# Nanobody design against an OmpR family response regulator

The target was a DNA-binding response regulator of the OmpR family from Sphingobacteriaceae.

Target sequence, possibly a single domain: MKRILVIEDDQDIADIVEYALTEKYMVQTQTDNNLILNSIENFTPDLIMLDNQLGQKNAPEIIKQIKSVDAYKNIPFVLFSGHHDIKRIAIEIDADAYLAKPFSLVDLYSCIDLVLTDCA

Starting nanobody, numbered sequentially along the chain: QVQLQESGGGTVQPGGSLKLSCSAAPETFSSLDIVGWFRQAPGQEREFVAGIDLDDDDTYYADSVKGRFTISRDNAMNAVYLQMNSVKAEDTAVYYCAAIKREDPPYGGRGWKYWGQGTQVTVSS

Computed backbone of the complex, before any changes:
Amino acid sequence: MKRILVIEDDQDIADIVEYALTEKYMVQTQTDNNLILNSIENFTPDLIMLDNQLGQKNAPEIIKQIKSVDAYKNIPFVLFSGHHDIKRIAIEIDADAYLAKPFSLVDLYSCIDLVLTDCA
Amino acid sequence: QVQLQESGGGTVQPGGSLKLSCSAAPETFSSLDIVGWFRQAPGQEREFVAGIDLDDDDTYYADSVKGRFTISRDNAMNAVYLQMNSVKAEDTAVYYCAAIKREDPPYGGRGWKYWGQGTQVTVSS
Repeated sequence: MKRILVIEDDQDIADIVEYALTEKYMVQTQTDNNLILNSIENFTPDLIMLDNQLGQKNAPEIIKQIKSVDAYKNIPFVLFSGHHDIKRIAIEIDADAYLAKPFSLVDLYSCIDLVLTDCA
Repeated sequence: QVQLQESGGGTVQPGGSLKLSCSAAPETFSSLDIVGWFRQAPGQEREFVAGIDLDDDDTYYADSVKGRFTISRDNAMNAVYLQMNSVKAEDTAVYYCAAIKREDPPYGGRGWKYWGQGTQVTVSS
């Protein structure tokens, strides 16, 4: 069963995404930017979902932090955001996919499955 | 399978200019959403340089190259170009053409899945 880490500082959004994904995946959420590397070490995710806006930090900063650790730099990630520039951000940080808010459950599952299959 | 072919690499003096080319077969090129360039210097992580959206010609540039590099395309030649002007020693790297395939799903798109073999650019006196 594939393991999905959802990095999202809004607990309500994190809970909704977790609830949507737990039927098919093992899911953990992280809402505290300071604990992201601890979550990756402890959960060993197969894929990271990353909200673009995480309090005082944004996705480029978080991804740079994750990729600075050799053991984590190849974990695929999906950017999700309501930001109108989500495509530019995903392009520039080499995201494996992006998912614009609002999104359906079908789109969420399709996106996750596609990225996991591409890495197989 | 998408195959991207880079050309135009070589040695250039600081302050000089160089033009890189990336091409693919016509049917392949029509299937691409974004074509762009990454670069990797020895001991460094690969970094984004520039990209062009083939639907609306929107361009994207890393801050380190803005104002010096220009990305463009030629639909008749099925090619994308990177014009490198005012080059610096820090621009020395292997440059990779890369592409994102056009997707029609509602979730936006896939990442950079197609990569060329790389072409060396060396900025030296």

All structures here were modelled, and every effect came from comparing computed interfaces, with nothing measured.

## CDR3 positions 109 and 110

With R110K, the binder was predicted to form its complex less readily. R110, in CDR3, had rested against the target's L114 and made a salt bridge with D118. Lysine kept both interactions and also leaned against D118, so the contacts did not explain the loss. The starting nanobody remained the reference, the best design so far and the basis for the next.

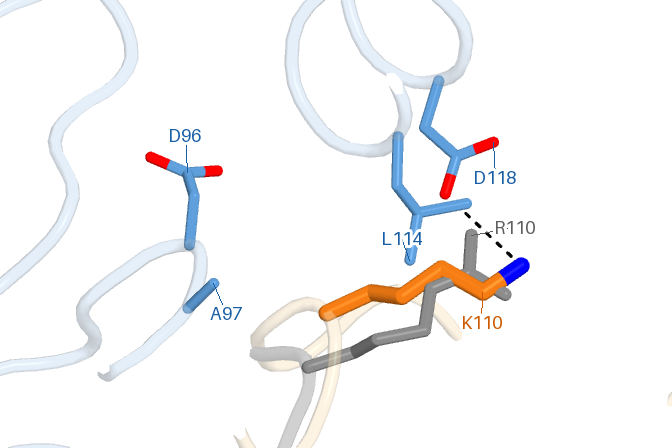
R110K near target D96, A97, L114 and D118, with the old side chain in gray, the new one in orange and target residues in blue. In every panel, a dashed line is a polar contact in that particular model; the text goes by what most predictions agree on, which may be fewer bonds.

Variant G109F gave a predicted affinity gain and became the reference. The glycine had offered only a backbone hydrogen bond to the target's Y98. Phenylalanine gave up that bond but settled against target A90, I91, A97 and Y98, where a helix lies beside a strand. Covering this largely nonpolar patch probably outweighed the lost bond.

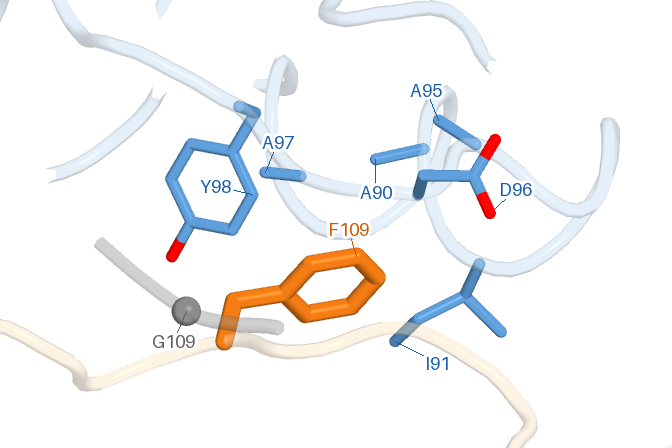
G109F with target A90, I91, A97 and Y98.

## The edges of CDR2 and CDR3

Basically, T59I/I100V pushed predicted binding far downward, so both substitutions were dropped. Binder position 59, in CDR2, had no persistent contact with the target as either threonine or isoleucine. I100, in CDR3, had only grazed the target's I91, and the shorter valine fell out of reach. Elsewhere, the binder's K113 lost its salt bridge to target D96 and its contact with D118. The damage may have been indirect, through altered support for the loops, and could not be assigned to either substitution.

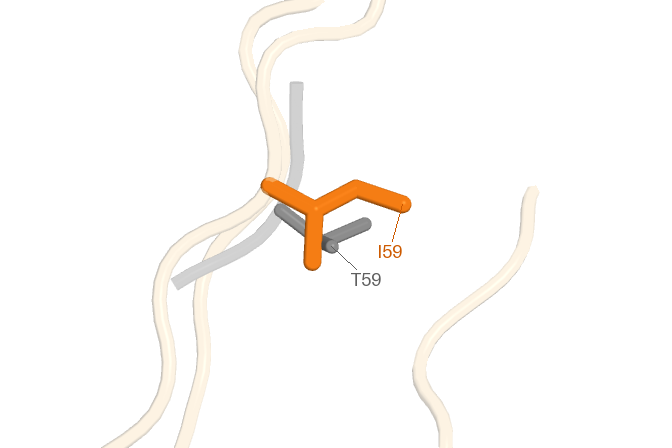
T59I, with no target residue close enough to be drawn.

## CDR3 along the target's strand

When the binder took on P105Y/R110I, the modelled complex formed more readily, and both substitutions entered the reference. Neither proline nor tyrosine at CDR3 position 105 held a steady contact in this comparison. At binder position 110, the salt bridge to target D118 disappeared. Isoleucine instead nestled against target A90, I91, D96, A97 and Y98, and made a backbone hydrogen bond with D96.

The nanobody also sat differently. Its F109 left target A90 and Y98, and its W112 lost a hydrogen bond to the I91 backbone. Meanwhile, binder E45 reached target K73, F48 reached D94, and D58 formed a salt bridge with R88. I110 seemed to have taken over the nonpolar patch from F109, though neither substitution was tested alone.

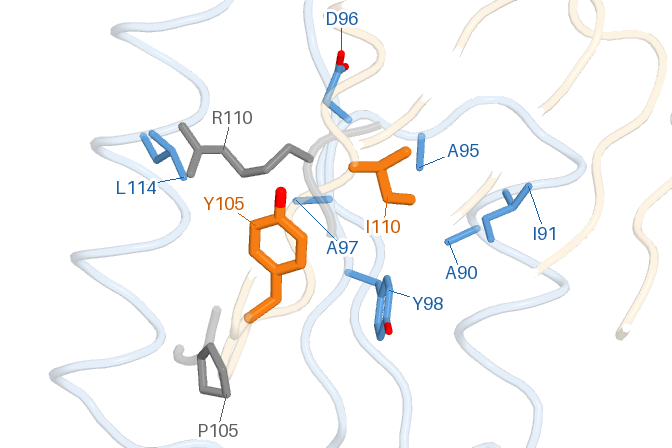
P105Y/R110I with target A90, I91, D96, A97, Y98 and L114.

## CDR2 and the helix carrying K87

Variant D53Q/Y60W showed a large loss of predicted affinity and was set aside. In CDR2, D53 had formed a salt bridge with the target's K87, which neutral glutamine merely brushed. Tryptophan at binder position 60 covered the same target residues as tyrosine: R88, I91 and E92.

The binder's D33 picked up a salt bridge to K87 and its W112 met I91. However, framework F48 came away from target I91 and D94, and Y61 lost its backbone hydrogen bond to E92. The missing charge, the bulkier ring or both could have unsettled this side of the interface.

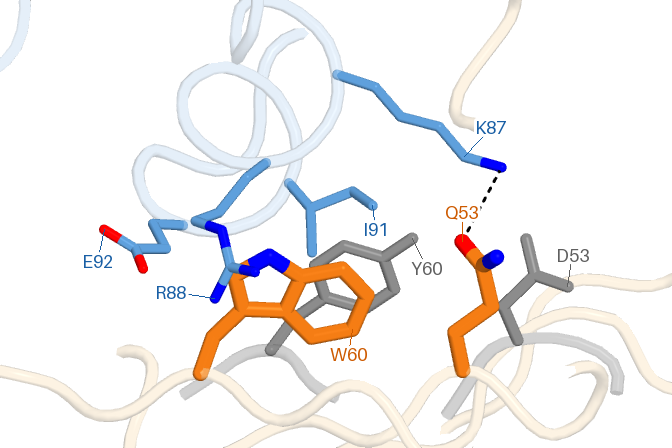
D53Q/Y60W with target K87, R88, I91 and E92.

## CDR3 and the C-terminal helix

In short, Y107F moved predicted binding upward, and it was carried forward. The binder's tyrosine had lain against D107, S110, C111 and L114 on the target's C-terminal helix. Phenylalanine stayed with the last three and let go of the aspartate, while the binder's I110 gained contact with target A95. Burying a hydroxyl costs energy unless it finds a good partner, so a plain aromatic ring may have suited this spot better.

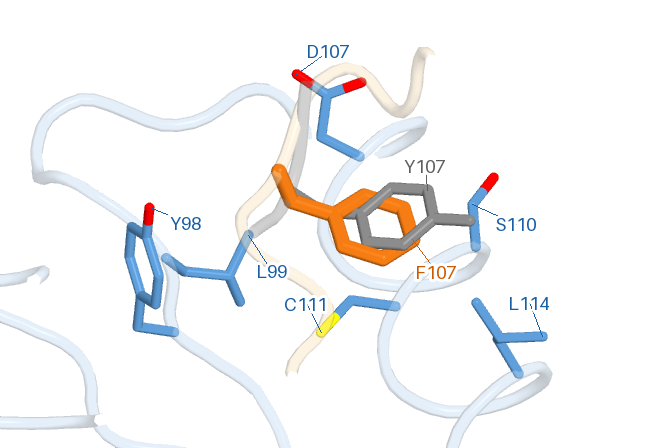
Y107F with target D107, S110, C111 and L114.

## CDR2 and CDR3 together

Once the binder carried D53F/F109Y, its complex was expected to form far less readily, and the reference stood. Phenylalanine at binder position 53 traded the salt bridge with target K87 for packing against K87, R88 and I91. Binder F109 by now lay against target L114, V115 and D118. Tyrosine there lost V115 but hydrogen bonded to D118.

The binder's D33 again paired with K87, while its framework loosened: F38 left target D94, and F48 left both I91 and D94. Both designs that removed D53 had fared badly, hinting that its charge mattered, although each included another substitution.

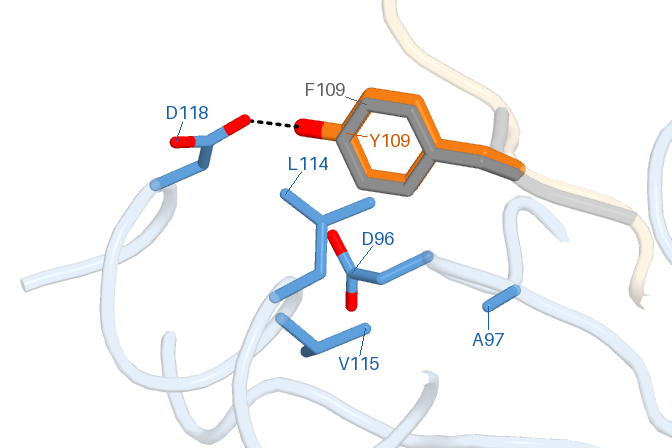
F109Y with target L114, V115 and D118.

For variant D58F/I110M, the prediction was a steep affinity loss, and neither substitution was kept. In CDR2, the salt bridge from D58 to the target's R88 gave way to simple contact with a ring. In CDR3, methionine retained target A95, D96 and Y98, including the backbone bond to D96, but lost A90 and I91. A flexible, unbranched chain may have filled that patch less snugly than isoleucine.

Binder D33 and I34 gained contact with target K87, but F38 lost D94 and F48 lost I91 and E92. Either substitution could have driven the decline.

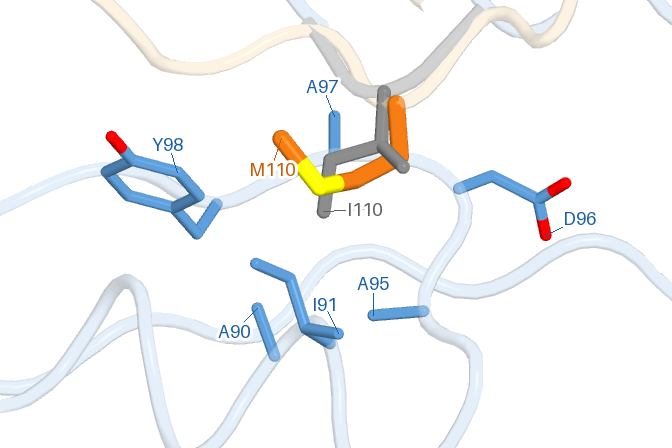
I110M with target A90, I91, A95, D96 and Y98.

## Side-chain shape at positions 107 and 109

Put simply, F107M pulled predicted binding downward, so phenylalanine stayed. The ring had sat against target S110, C111 and L114, whereas methionine only skimmed Y98, L99 and D107. The binder's P106 also lost target D107, and its I34 lost I91. Being hydrophobic was apparently not enough here, and a flat, rigid ring probably helped seat the loop.

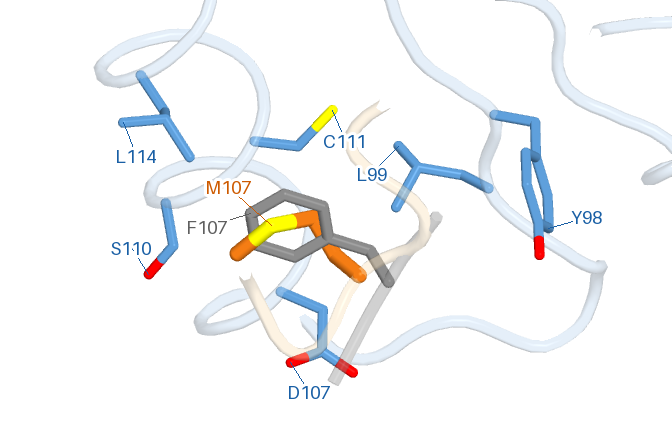
F107M with target Y98, L99, D107, S110, C111 and L114.

Given F109V, the binder was predicted to associate less readily, leaving the reference unchanged. Phenylalanine had spanned target L114, V115 and D118, but valine reached only L114. Its neighbours partly filled in, with binder Y105 touching and hydrogen bonding to D118, and P106 meeting L114. However, binder I34, F38 and P106 lost target I91, D94 and D107, respectively. Valine was probably too small to cover this stretch of helix.

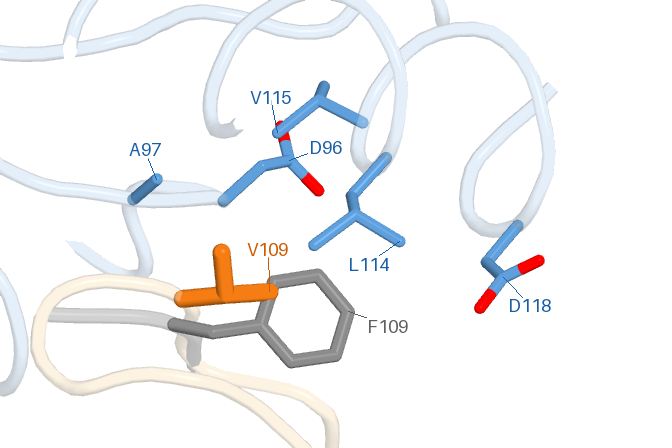
F109V with target L114, V115 and D118.

Variant F109Y, this time alone, came out about level in predicted affinity and did not replace the reference. Tyrosine preserved the contacts with target L114, V115 and D118 and added a hydrogen bond to D118. That bond may only have repaid the cost of taking the hydroxyl out of water. The result also pointed to D53F as the likelier cause of the large loss with D53F/F109Y.

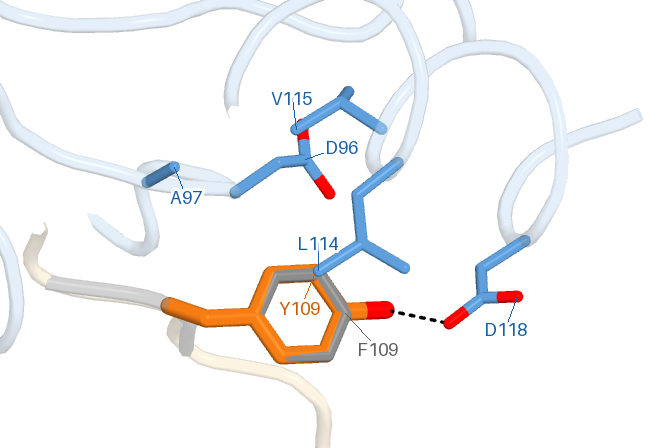
F109Y with target L114, V115 and D118.

Overall, Y105T/F109W sent predicted binding downward, and the pair was discarded. In the reference, the binder's Y105 had come to rest on target L114, a contact that threonine did not maintain. Tryptophan at binder position 109 touched L114, V115 and D118, just as phenylalanine had. The lost Y105 contact offered the more visible explanation, but a poorer fit of the larger ring could not be excluded.

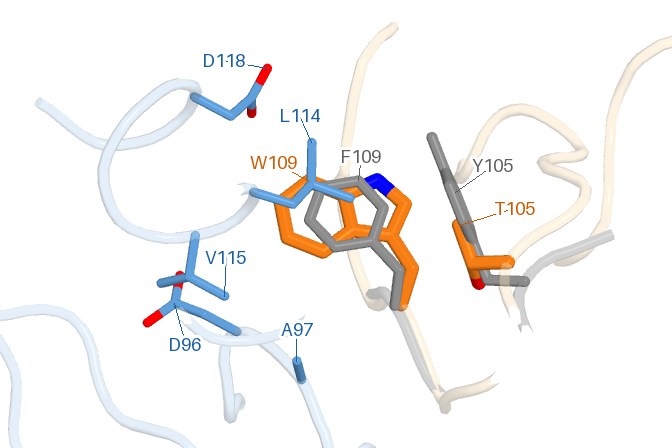
Y105T/F109W with target L114, V115 and D118.

## Around target D94 and I91

With W112F in the binder, the complex was computed to form much less readily, so tryptophan was retained. Either ring at this CDR3 position made only glancing contact with the target's D94. The only contact lost was between binder I110 and target D96, which hardly accounted for so large an effect. W112 may have braced CDR3 against the nanobody's own framework.

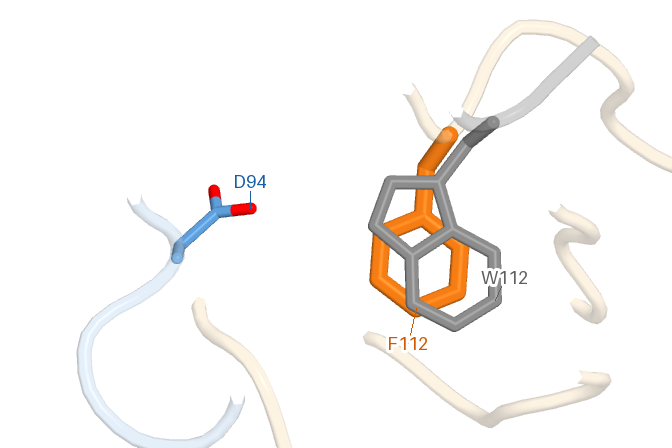
W112F beside target D94.

Variant I34N/F107Y brought a large predicted affinity loss and was not adopted. I34, in CDR1, had pressed against the target's I91, which polar asparagine scarcely reached. The binder's F48 also lost target D94. Tyrosine at binder position 107 kept target S110, C111 and L114, and added both L99 and a hydrogen bond to the S110 backbone.

Tyrosine had already compared unfavorably with phenylalanine there, but by a smaller margin. That suggested an additional cost from placing a polar side chain beside I91.

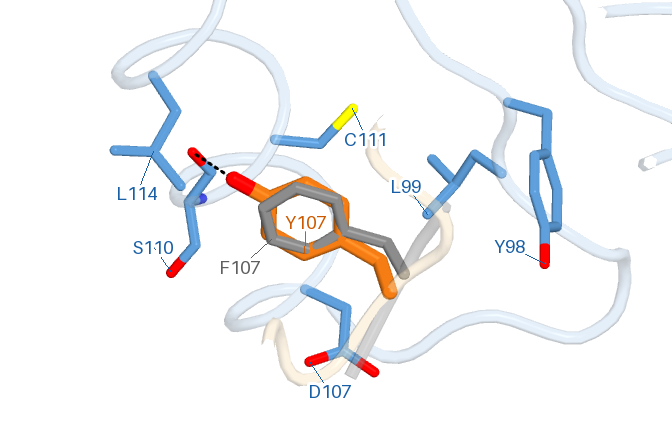
F107Y with target L99, S110, C111 and L114.

## The CDR3 backbone at target Y98

Basically, G108A drove predicted binding sharply downward, and glycine stayed. This CDR3 residue made a backbone hydrogen bond with the target's Y98. Alanine kept the bond and added contact with Y98, yet binder I34 lost target I91 and P106 lost D107. The methyl group may have crowded a close approach, or the loop may have needed backbone angles that only glycine adopts easily.

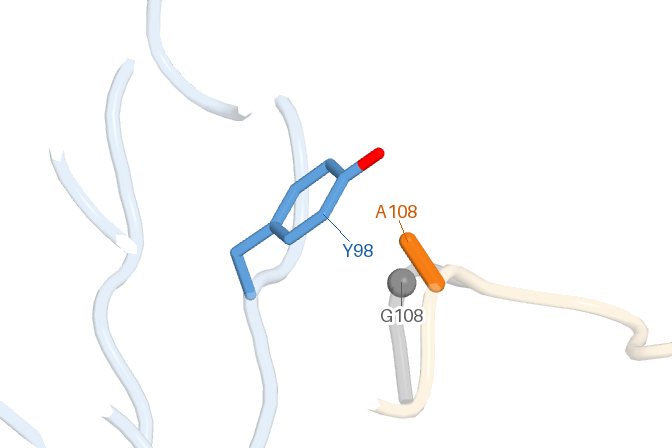
G108A beside target Y98.

## What this target wants from a binder

The best design carried P105Y/Y107F/G109F/R110I. It had a confidently modelled interface and far better predicted binding than the starting nanobody.

Final sequence: QVQLQESGGGTVQPGGSLKLSCSAAPETFSSLDIVGWFRQAPGQEREFVAGIDLDDDDTYYADSVKGRFTISRDNAMNAVYLQMNSVKAEDTAVYYCAAIKREDYPFGFIGWKYWGQGTQVTVSS

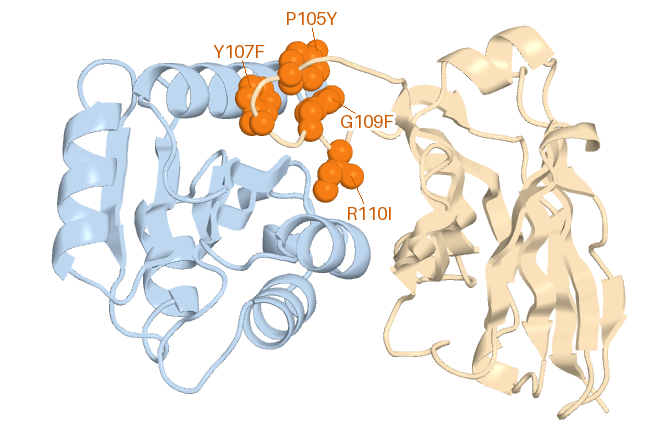
The whole final complex, with the target in pale blue, the binder in pale orange and side chains that differ from the start as orange spheres.

The predictions favored aromatic CDR3 side chains against the target's C-terminal helix. Binder position 107 did best with phenylalanine against S110, C111 and L114. Position 109 accepted phenylalanine or tyrosine across L114, V115 and D118, with the binder's Y105 nearby on L114. Along the target's strand and the preceding loop, the preferred arrangement had binder G108 and I110 making backbone bonds to Y98 and D96, with the isoleucine reaching A90 and I91.

On the other helix, the favored design surrounded target I91 with the binder's hydrophobic I34, F48 and Y60. Complementary charges lined the interface: binder D53 with target K87, D58 with R88, K66 with E92, E45 with K73, and K113 with D118. Support for these choices was less direct, since they were changed only alongside other positions or not at all.

The models argued against methionine at binder position 107, valine at 109, even a methyl group at 108, and shrinking W112. More tentatively, they disfavored removing the CDR2 aspartates, making position 34 polar, or combining T59I with I100V. An extra hydrogen bond or contact did not reliably improve predicted binding, and residues that hardly met the target could still matter greatly.